Fitting an antibody to the edge of a BrnT toxin

The surface this antibody covered was a mix of exposed strands, acidic loops and part of a helix near the target's C-terminus. It belonged to a BrnT family toxin from a Vulcanimicrobiota bacterium, and the sequence used may be just one domain of the protein. All structures and outcomes here came from a structural model, so they are plausible predictions that no experiment has checked.

Target sequence: MDEDDYRDDGYEWSEAKSADRMARSGFDFHAARRVLESDRYVERWDERHSGLDEERVVATGMLGPAYISVVYTPRGSRKRIISAFEADDDDIADFMVTYALE

Starting antibody Fv: VH: EVQLLESGGGLVQPGGSLRLSCAASGFTFSKRRMNWVRQAPGKGLEWVSSISKSDSYTYYADSVKGRFTISRDNSKNTLYLQMNSLRAEDTAVYYCAGENRYFAMDVWGQGTTVTVSS VL: DIQMTQSPSSLSASVGDRVTITCRSSQRIRHNLNWYQQKPGKAPKLLIFVARRLQSGVPSRFRGSGSETDFTLTISGLQPEDSATYYCQQNNLYTSTFGGGTKVEIK

Co-folded model of the target and the binder:
Amino acid sequence: MDEDDYRDDGYEWSEAKSADRMARSGFDFHAARRVLESDRYVERWDERHSGLDEERVVATGMLGPAYISVVYTPRGSRKRIISAFEADDDDIADFMVTYALE
Amino acid sequence: EVQLLESGGGLVQPGGSLRLSCAASGFTFSKRRMNWVRQAPGKGLEWVSSISKSDSYTYYADSVKGRFTISRDNSKNTLYLQMNSLRAEDTAVYYCAGENRYFAMDVWGQGTTVTVSS
Amino acid sequence: DIQMTQSPSSLSASVGDRVTITCRSSQRIRHNLNWYQQKPGKAPKLLIFVARRLQSGVPSRFRGSGSETDFTLTISGLQPEDSATYYCQQNNLYTSTFGGGTKVEIK
């Protein structure tokens, strides 16, 4: 395992990027992975990275009272978390429609 | 107008080869994951193959793996399916289909017919 | 592989009827299920994606419901143009599986 990367049976990510997210937003990729582990999220292709060789997926779900989006790419049996951030209004609406919150 | 148009179908003997093409227009082809889906006479839909936006990743149904090759040319807005070692059970109408951002095939061609018969 | 079991295989109903079609996956797929309509001699047409989201231009009498393994397509107030075969589909990041289809005929 490279000293910059976190890796286990289900996930991998850059520890430097995870720490940067914590500094910016108050949650890191350990927290963000809980959305994916919850199995309660909506997914879409990441459209903003046209021309990239890797397929990126945006998964949007709840972390506590907040909505966050977790960008990942599949790596065999693992998901590599590339980024995580507060979800935009359209992705929140997709989550609400999908789960019919009421 | 969004359009997909398949071509290259025909009659071919078992063991033969055929190359299908699908011309895209009216949408940004290079942003879409593309698929081939087939339908044997009187039967349901069967997914055949998918290709990523940049063509770096290809996926195949077990029934065609090793015999069929999906490819794309984003500069020509064209999807391809190379079919080798054809069998009678490959007889079908072949559709190309484009995915929306939510993994659903929202754009379909009219299909091209492949008949594998002695 | 994920198997999609669709029922019934066919049904016959009158204009104005409420029609229900079910789809069951062999594994949990959350909400990654789509519904398609296909008329004879035509390509399939997307009706519903993400289990319950209606595709643009599709009449509101079509409704999707369910999650995980059990999904339902409901047509409330069946119209003559709804005579078609309906397919469910799961689509993950790698592979796709269609259900066997349900042929809906108007009496």

Residues are numbered sequentially along each chain, without an antibody numbering scheme. Binder residues are marked VH or VL, and unmarked residues belong to the target. At the start, CDR-H3 lay along the E43–W45 strand, CDR-H2 faced the loop around E55, and VL reached from D39 to the helix carrying D94 and T98. Each step made one or more substitutions in the running best and was compared with it.

Step 1, VH S52→Y/VL R53→H, was superior by the score. In CDR-H2, the serine had touched only E55, whereas the tyrosine also reached W45 and E54. In CDR-L2, the histidine gave up a salt bridge to D94 but lay against D94 and V97, hydrogen bonding to the D94 backbone and to T98. Either the broader aromatic contact or the closer fit to the helix could have helped. Both substitutions were carried forward.

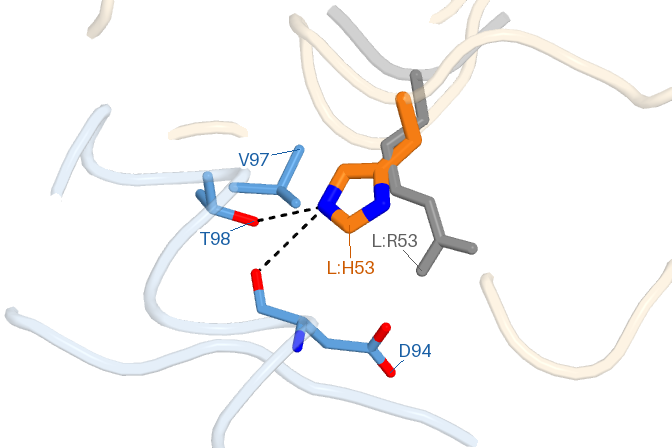
VL R53→H beside D94, V97 and T98, with the old side chain gray, the new one orange and target residues blue. In every panel, a dashed line is a polar contact in that particular model; some don't hold up in repeat predictions, and the text doesn't count them.

Step 2 tried VH K31→N/VH E99→W/VL R30→M, which scored as far inferior and was discarded. VL R30, in CDR-L1, had formed salt bridges with D39 and E43 and a hydrogen bond to the Y41 backbone. Methionine still rested on D39 and Y41 but made none of those polar links, a plausible cost on an acidic patch. The new VH tryptophan settled against W45 and the asparagine only grazed E47, though neither could be cleared of blame.

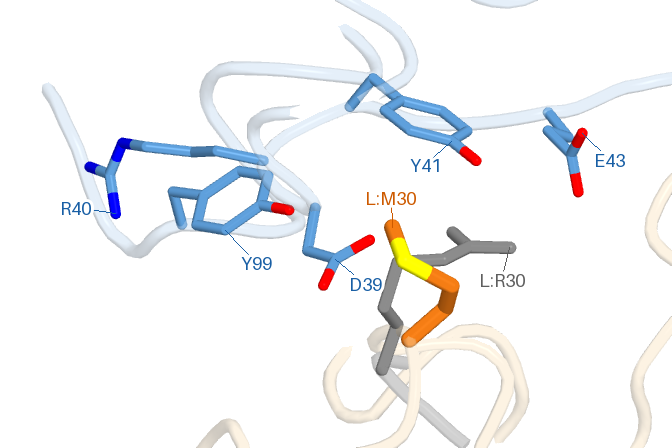
VL R30→M with target residues D39, R40, Y41, E43 and Y99.

In step 3, VH Y52→I/VH Y57→F/VH Y102→F gave an inferior score. Isoleucine kept the E55 contact but lost W45 and E54, and VH F57 only brushed the loop its tyrosine had leaned on. In CDR-H3, VH F102 stayed against R44 and D94 and added V42, but had no hydroxyl to hydrogen bond with D94. These losses may have added up, and all three tyrosines stayed for the next step.

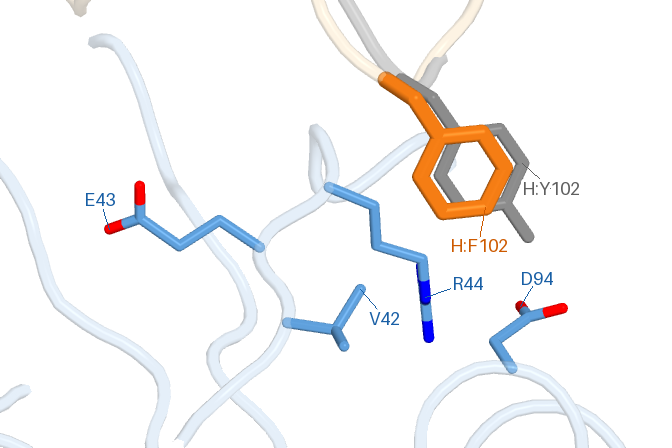
VH Y102→F with V42, E43, R44 and D94 of the target.

Step 4 was the single substitution VH R101→K, and the score rated it superior. Both residues lay against R44 and E47 and made a backbone-to-backbone hydrogen bond with W45. Both also put a positive charge near R44, and the lysine lacked arginine's salt bridge to E47 in this model. The contacts therefore did not explain the gain, but the lysine joined the running best.

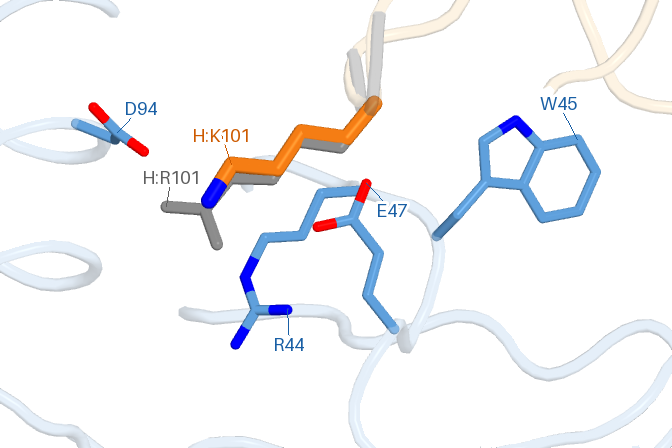
VH R101→K among target residues R44, W45, E47 and D94.

VL H31→N, in step 5, came out far inferior by the score. This CDR-L1 histidine had rested on both T98 and Y99 of the helix, while the smaller asparagine reached only T98. With no hydrogen bond gained in exchange, the lost contact probably mattered. The substitution was set aside.

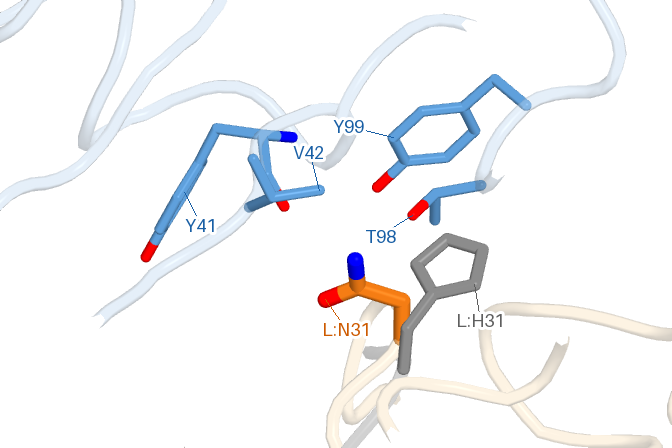
VL H31→N near Y41, V42, T98 and Y99 of the target.

Step 6 combined VH K53→A/VH Y57→Q/VL H31→N and proved superior by the score. This time the asparagine hydrogen bonded to Y99 and the Y41 backbone while touching T98, linking two parts of the target. In CDR-H2, alanine replaced a lysine that had scarcely made contact, and glutamine gave up the tyrosine's hold on E54 and E55. Nearby, VH S54 gained contact with G51 and hydrogen bonds to L52 and E55.

Since the asparagine had fared badly alone, the VH substitutions evidently changed its context, perhaps by letting the antibody settle slightly differently. All three were carried forward.

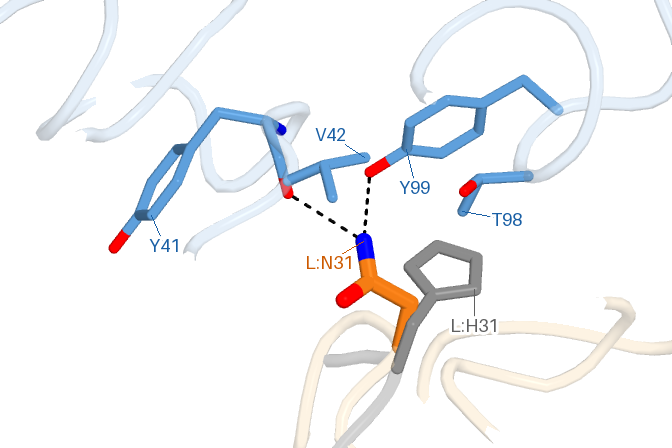
VL H31→N in step 6, with target residues Y41, V42, T98 and Y99.

For step 7, VL R30→G/VL L93→T, the score was far inferior, and the model could not place the antibody with confidence. Glycine removed the side chain that had paired with E43 and bonded to the Y41 backbone. In CDR-L3, a short polar threonine replaced a leucine nestled against W45, V57 and Y72. Either loss could have undermined the fit, and neither substitution was kept.

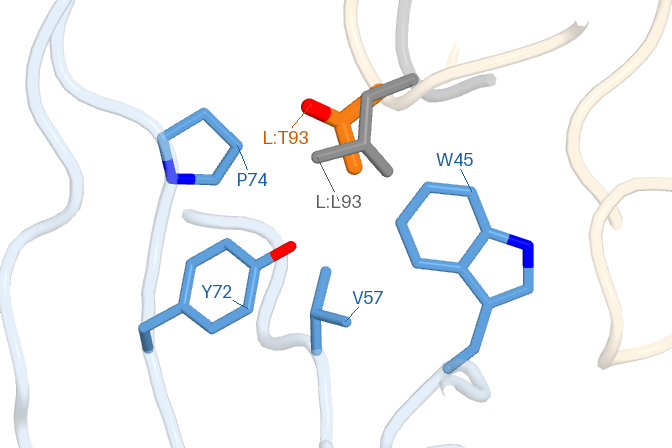
VL L93→T with the target's W45, V57, Y72 and P74.

Step 8, VH S56→Y/VL R52→H, was inferior by the score and was dropped. VH S56 had only skimmed D53, and the larger tyrosine found no lasting partner. VL R52, in CDR-L2, had stretched across V97 and A100 to hydrogen bond with the T98 backbone, but histidine touched only V97. VH Y102 also lost D94, so a looser hold on the helix may have outweighed new contacts with P74 and E43.

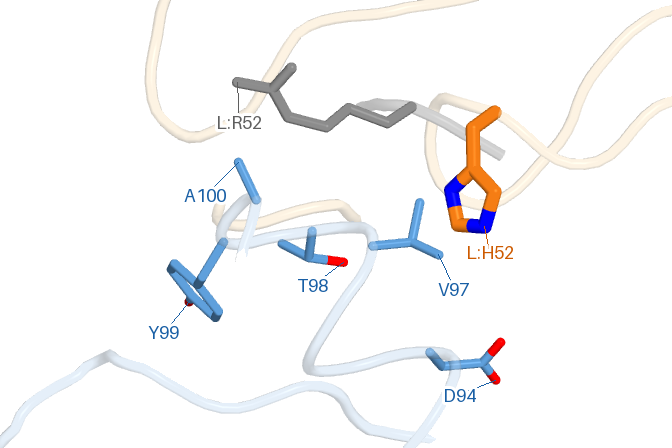
VL R52→H alongside target residues D94, V97, T98, Y99 and A100.

With VH Y52→K/VH Y102→H, step 9 earned a far inferior score. Lysine touched E55 without forming a salt bridge and, like the earlier isoleucine, lost W45. Histidine kept a hydrogen bond to D94 and added one to the E43 backbone, yet no longer lay against D94. Polar bonds apparently could not replace the packing of the two tyrosines, which were retained.

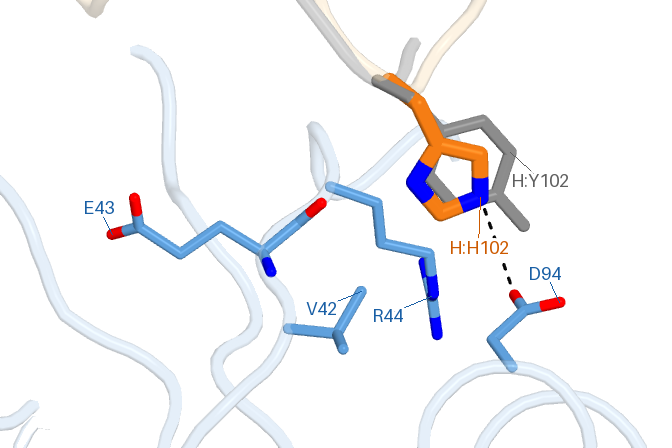
VH Y102→H beside V42, E43, R44 and D94 of the target.

Step 10 restored two starting residues, VH K101→R/VL N31→H, and the score judged it inferior. Arginine made the same contacts as lysine, which in the running best now had its own salt bridge to E47. Histidine lay on T98 and Y99 without the asparagine's hydrogen bonds. The result agreed with the earlier preference for lysine, though the two effects could not be separated. The running best was unchanged.

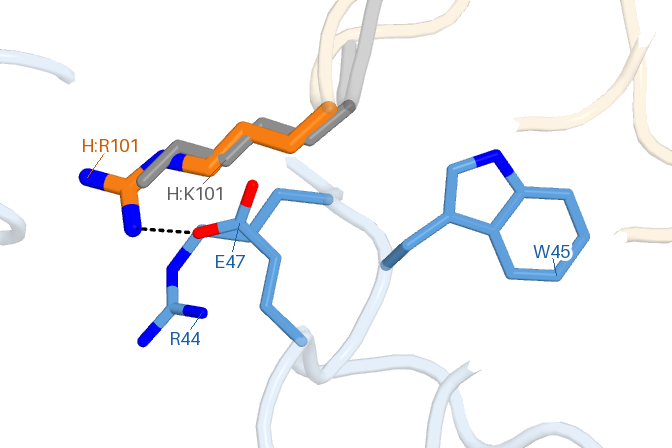
VH K101→R with target residues R44, W45 and E47.

VL N31→L, alone in step 11, was far inferior by the score. Leucine touched T98 and Y99 but could not hydrogen bond to Y99 or the Y41 backbone. Its neighbors suffered too, as VL R30 packed less against E43 and VL V50 lost T98. The leucine may have fitted this junction poorly enough to disturb them, and it was rejected.

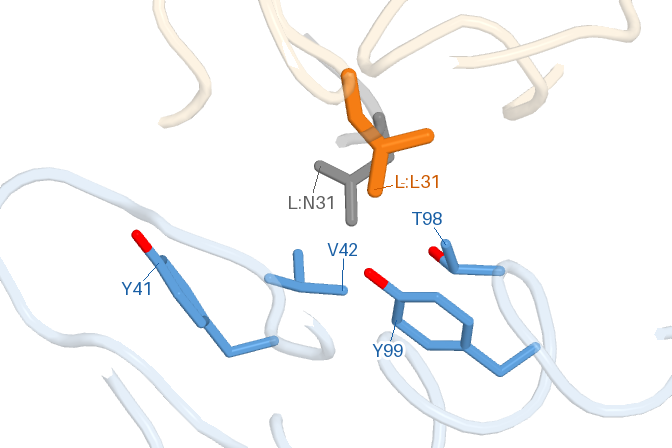
VL N31→L among the target's Y41, V42, T98 and Y99.

In step 12, VH S54→K/VL R30→H scored as far inferior and was not kept. The small serine had tucked against G51 and hydrogen bonded to L52 and E55. Lysine held on to E55 alone and formed no salt bridge there. Histidine stayed on D39 and Y41 but lost the salt bridge to E43, as methionine had. Both edges of the interface thus gave up polar contacts, which probably explained the drop.

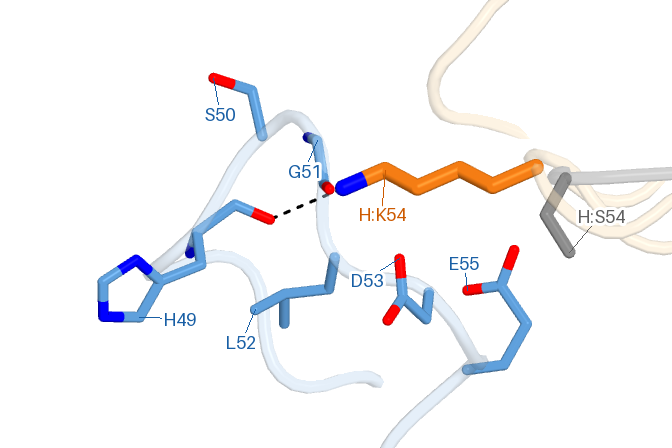
VH S54→K with H49, S50, G51, L52, D53 and E55 of the target.

Step 13 made VH S56→G/VH F103→N, a far inferior design by the score, with no reliable binding position predicted. The serine had contributed little contact, whereas VH F103 had covered E43, R44 and W45 at the center of the site. Losing that ring was the likelier cause, although glycine could also have loosened CDR-H2. Both were discarded.

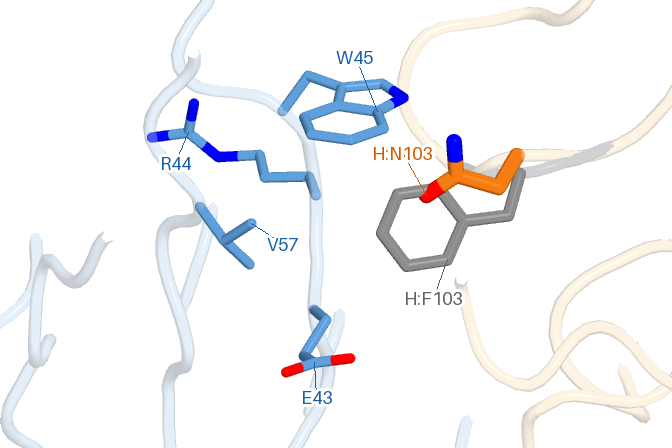
VH F103→N, with the variant laid onto the earlier design's pose, near E43, R44, W45 and V57.

The score for step 14, VH A53→D/VH K101→I/VL Y94→H, was far inferior. The antibody moved to a different pose, with the aspartate pairing with R40, the isoleucine on A31 and L63, and the histidine on S38. The original site may have been disfavored by an added negative charge near E55 or by losing the lysine's link to E47. None of the three was adopted.

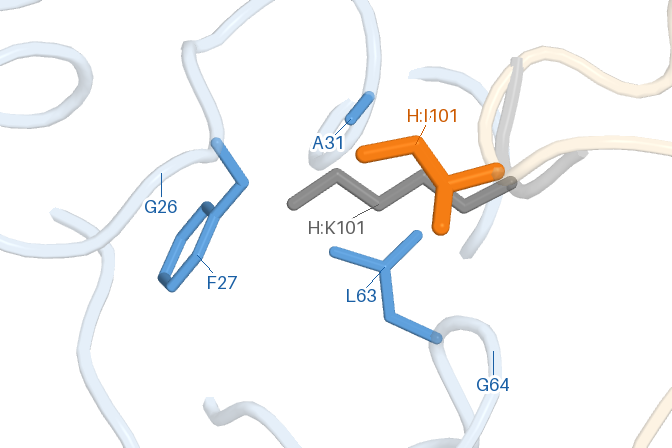
VH K101→I, with the old binder laid onto the new pose, beside G26, F27, A31, L63 and G64.

Step 15, VL N31→V, was about level by the score, so asparagine stayed. Valine touched T98 and Y99 and, like leucine, made neither of the asparagine's hydrogen bonds. Those bonds were therefore apparently dispensable. In this background a compact shape may have mattered more than polarity, which would explain why valine was tolerated and the longer leucine was not.

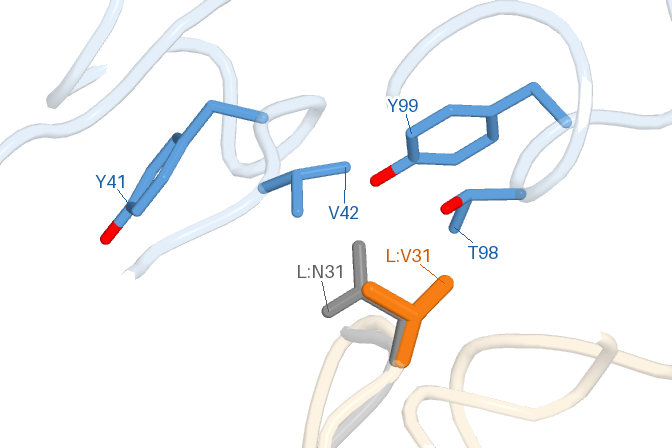
VL N31→V next to target residues Y41, V42, T98 and Y99.

The overall best was the design from step 6, carrying VH S52→Y/K53→A/Y57→Q/R101→K and VL H31→N/R53→H. It was far superior to the start by the score, and its interface was predicted with confidence.

Final antibody Fv: VH: EVQLLESGGGLVQPGGSLRLSCAASGFTFSKRRMNWVRQAPGKGLEWVSSIYASDSQTYYADSVKGRFTISRDNSKNTLYLQMNSLRAEDTAVYYCAGENKYFAMDVWGQGTTVTVSS VL: DIQMTQSPSSLSASVGDRVTITCRSSQRIRNNLNWYQQKPGKAPKLLIFVARHLQSGVPSRFRGSGSETDFTLTISGLQPEDSATYYCQQNNLYTSTFGGGTKVEIK

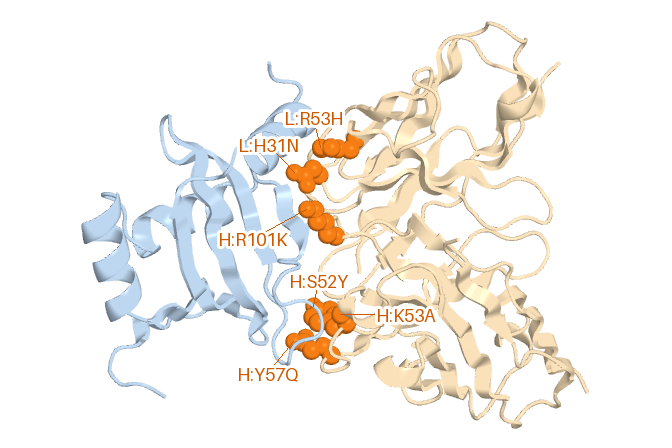
The whole final complex, with the target pale blue, the binder pale orange and side chains that differ from the start as orange spheres.

Taken together, the predictions favored aromatic and hydrophobic side chains around the target's W45, supplied by VH Y52, VH F103 and VL L93. Beside them, VH K101 paired with the strand's backbone and with E47, while VH Y102 spanned R44 and D94. At the acidic edges, the model preferred a long positive side chain at VL 30 for E43 and a small hydrogen-bonding serine at VH 54. The helix was best served by VL R52 and VL H53, with a compact asparagine or valine at VL 31 in the design that carried VH A53 and VH Q57.

The predictions argued against shrinking the side chains around W45, replacing VL R30, or putting leucine at VL 31. Most of these preferences came from grouped substitutions, so they were firmer as a pattern than residue by residue.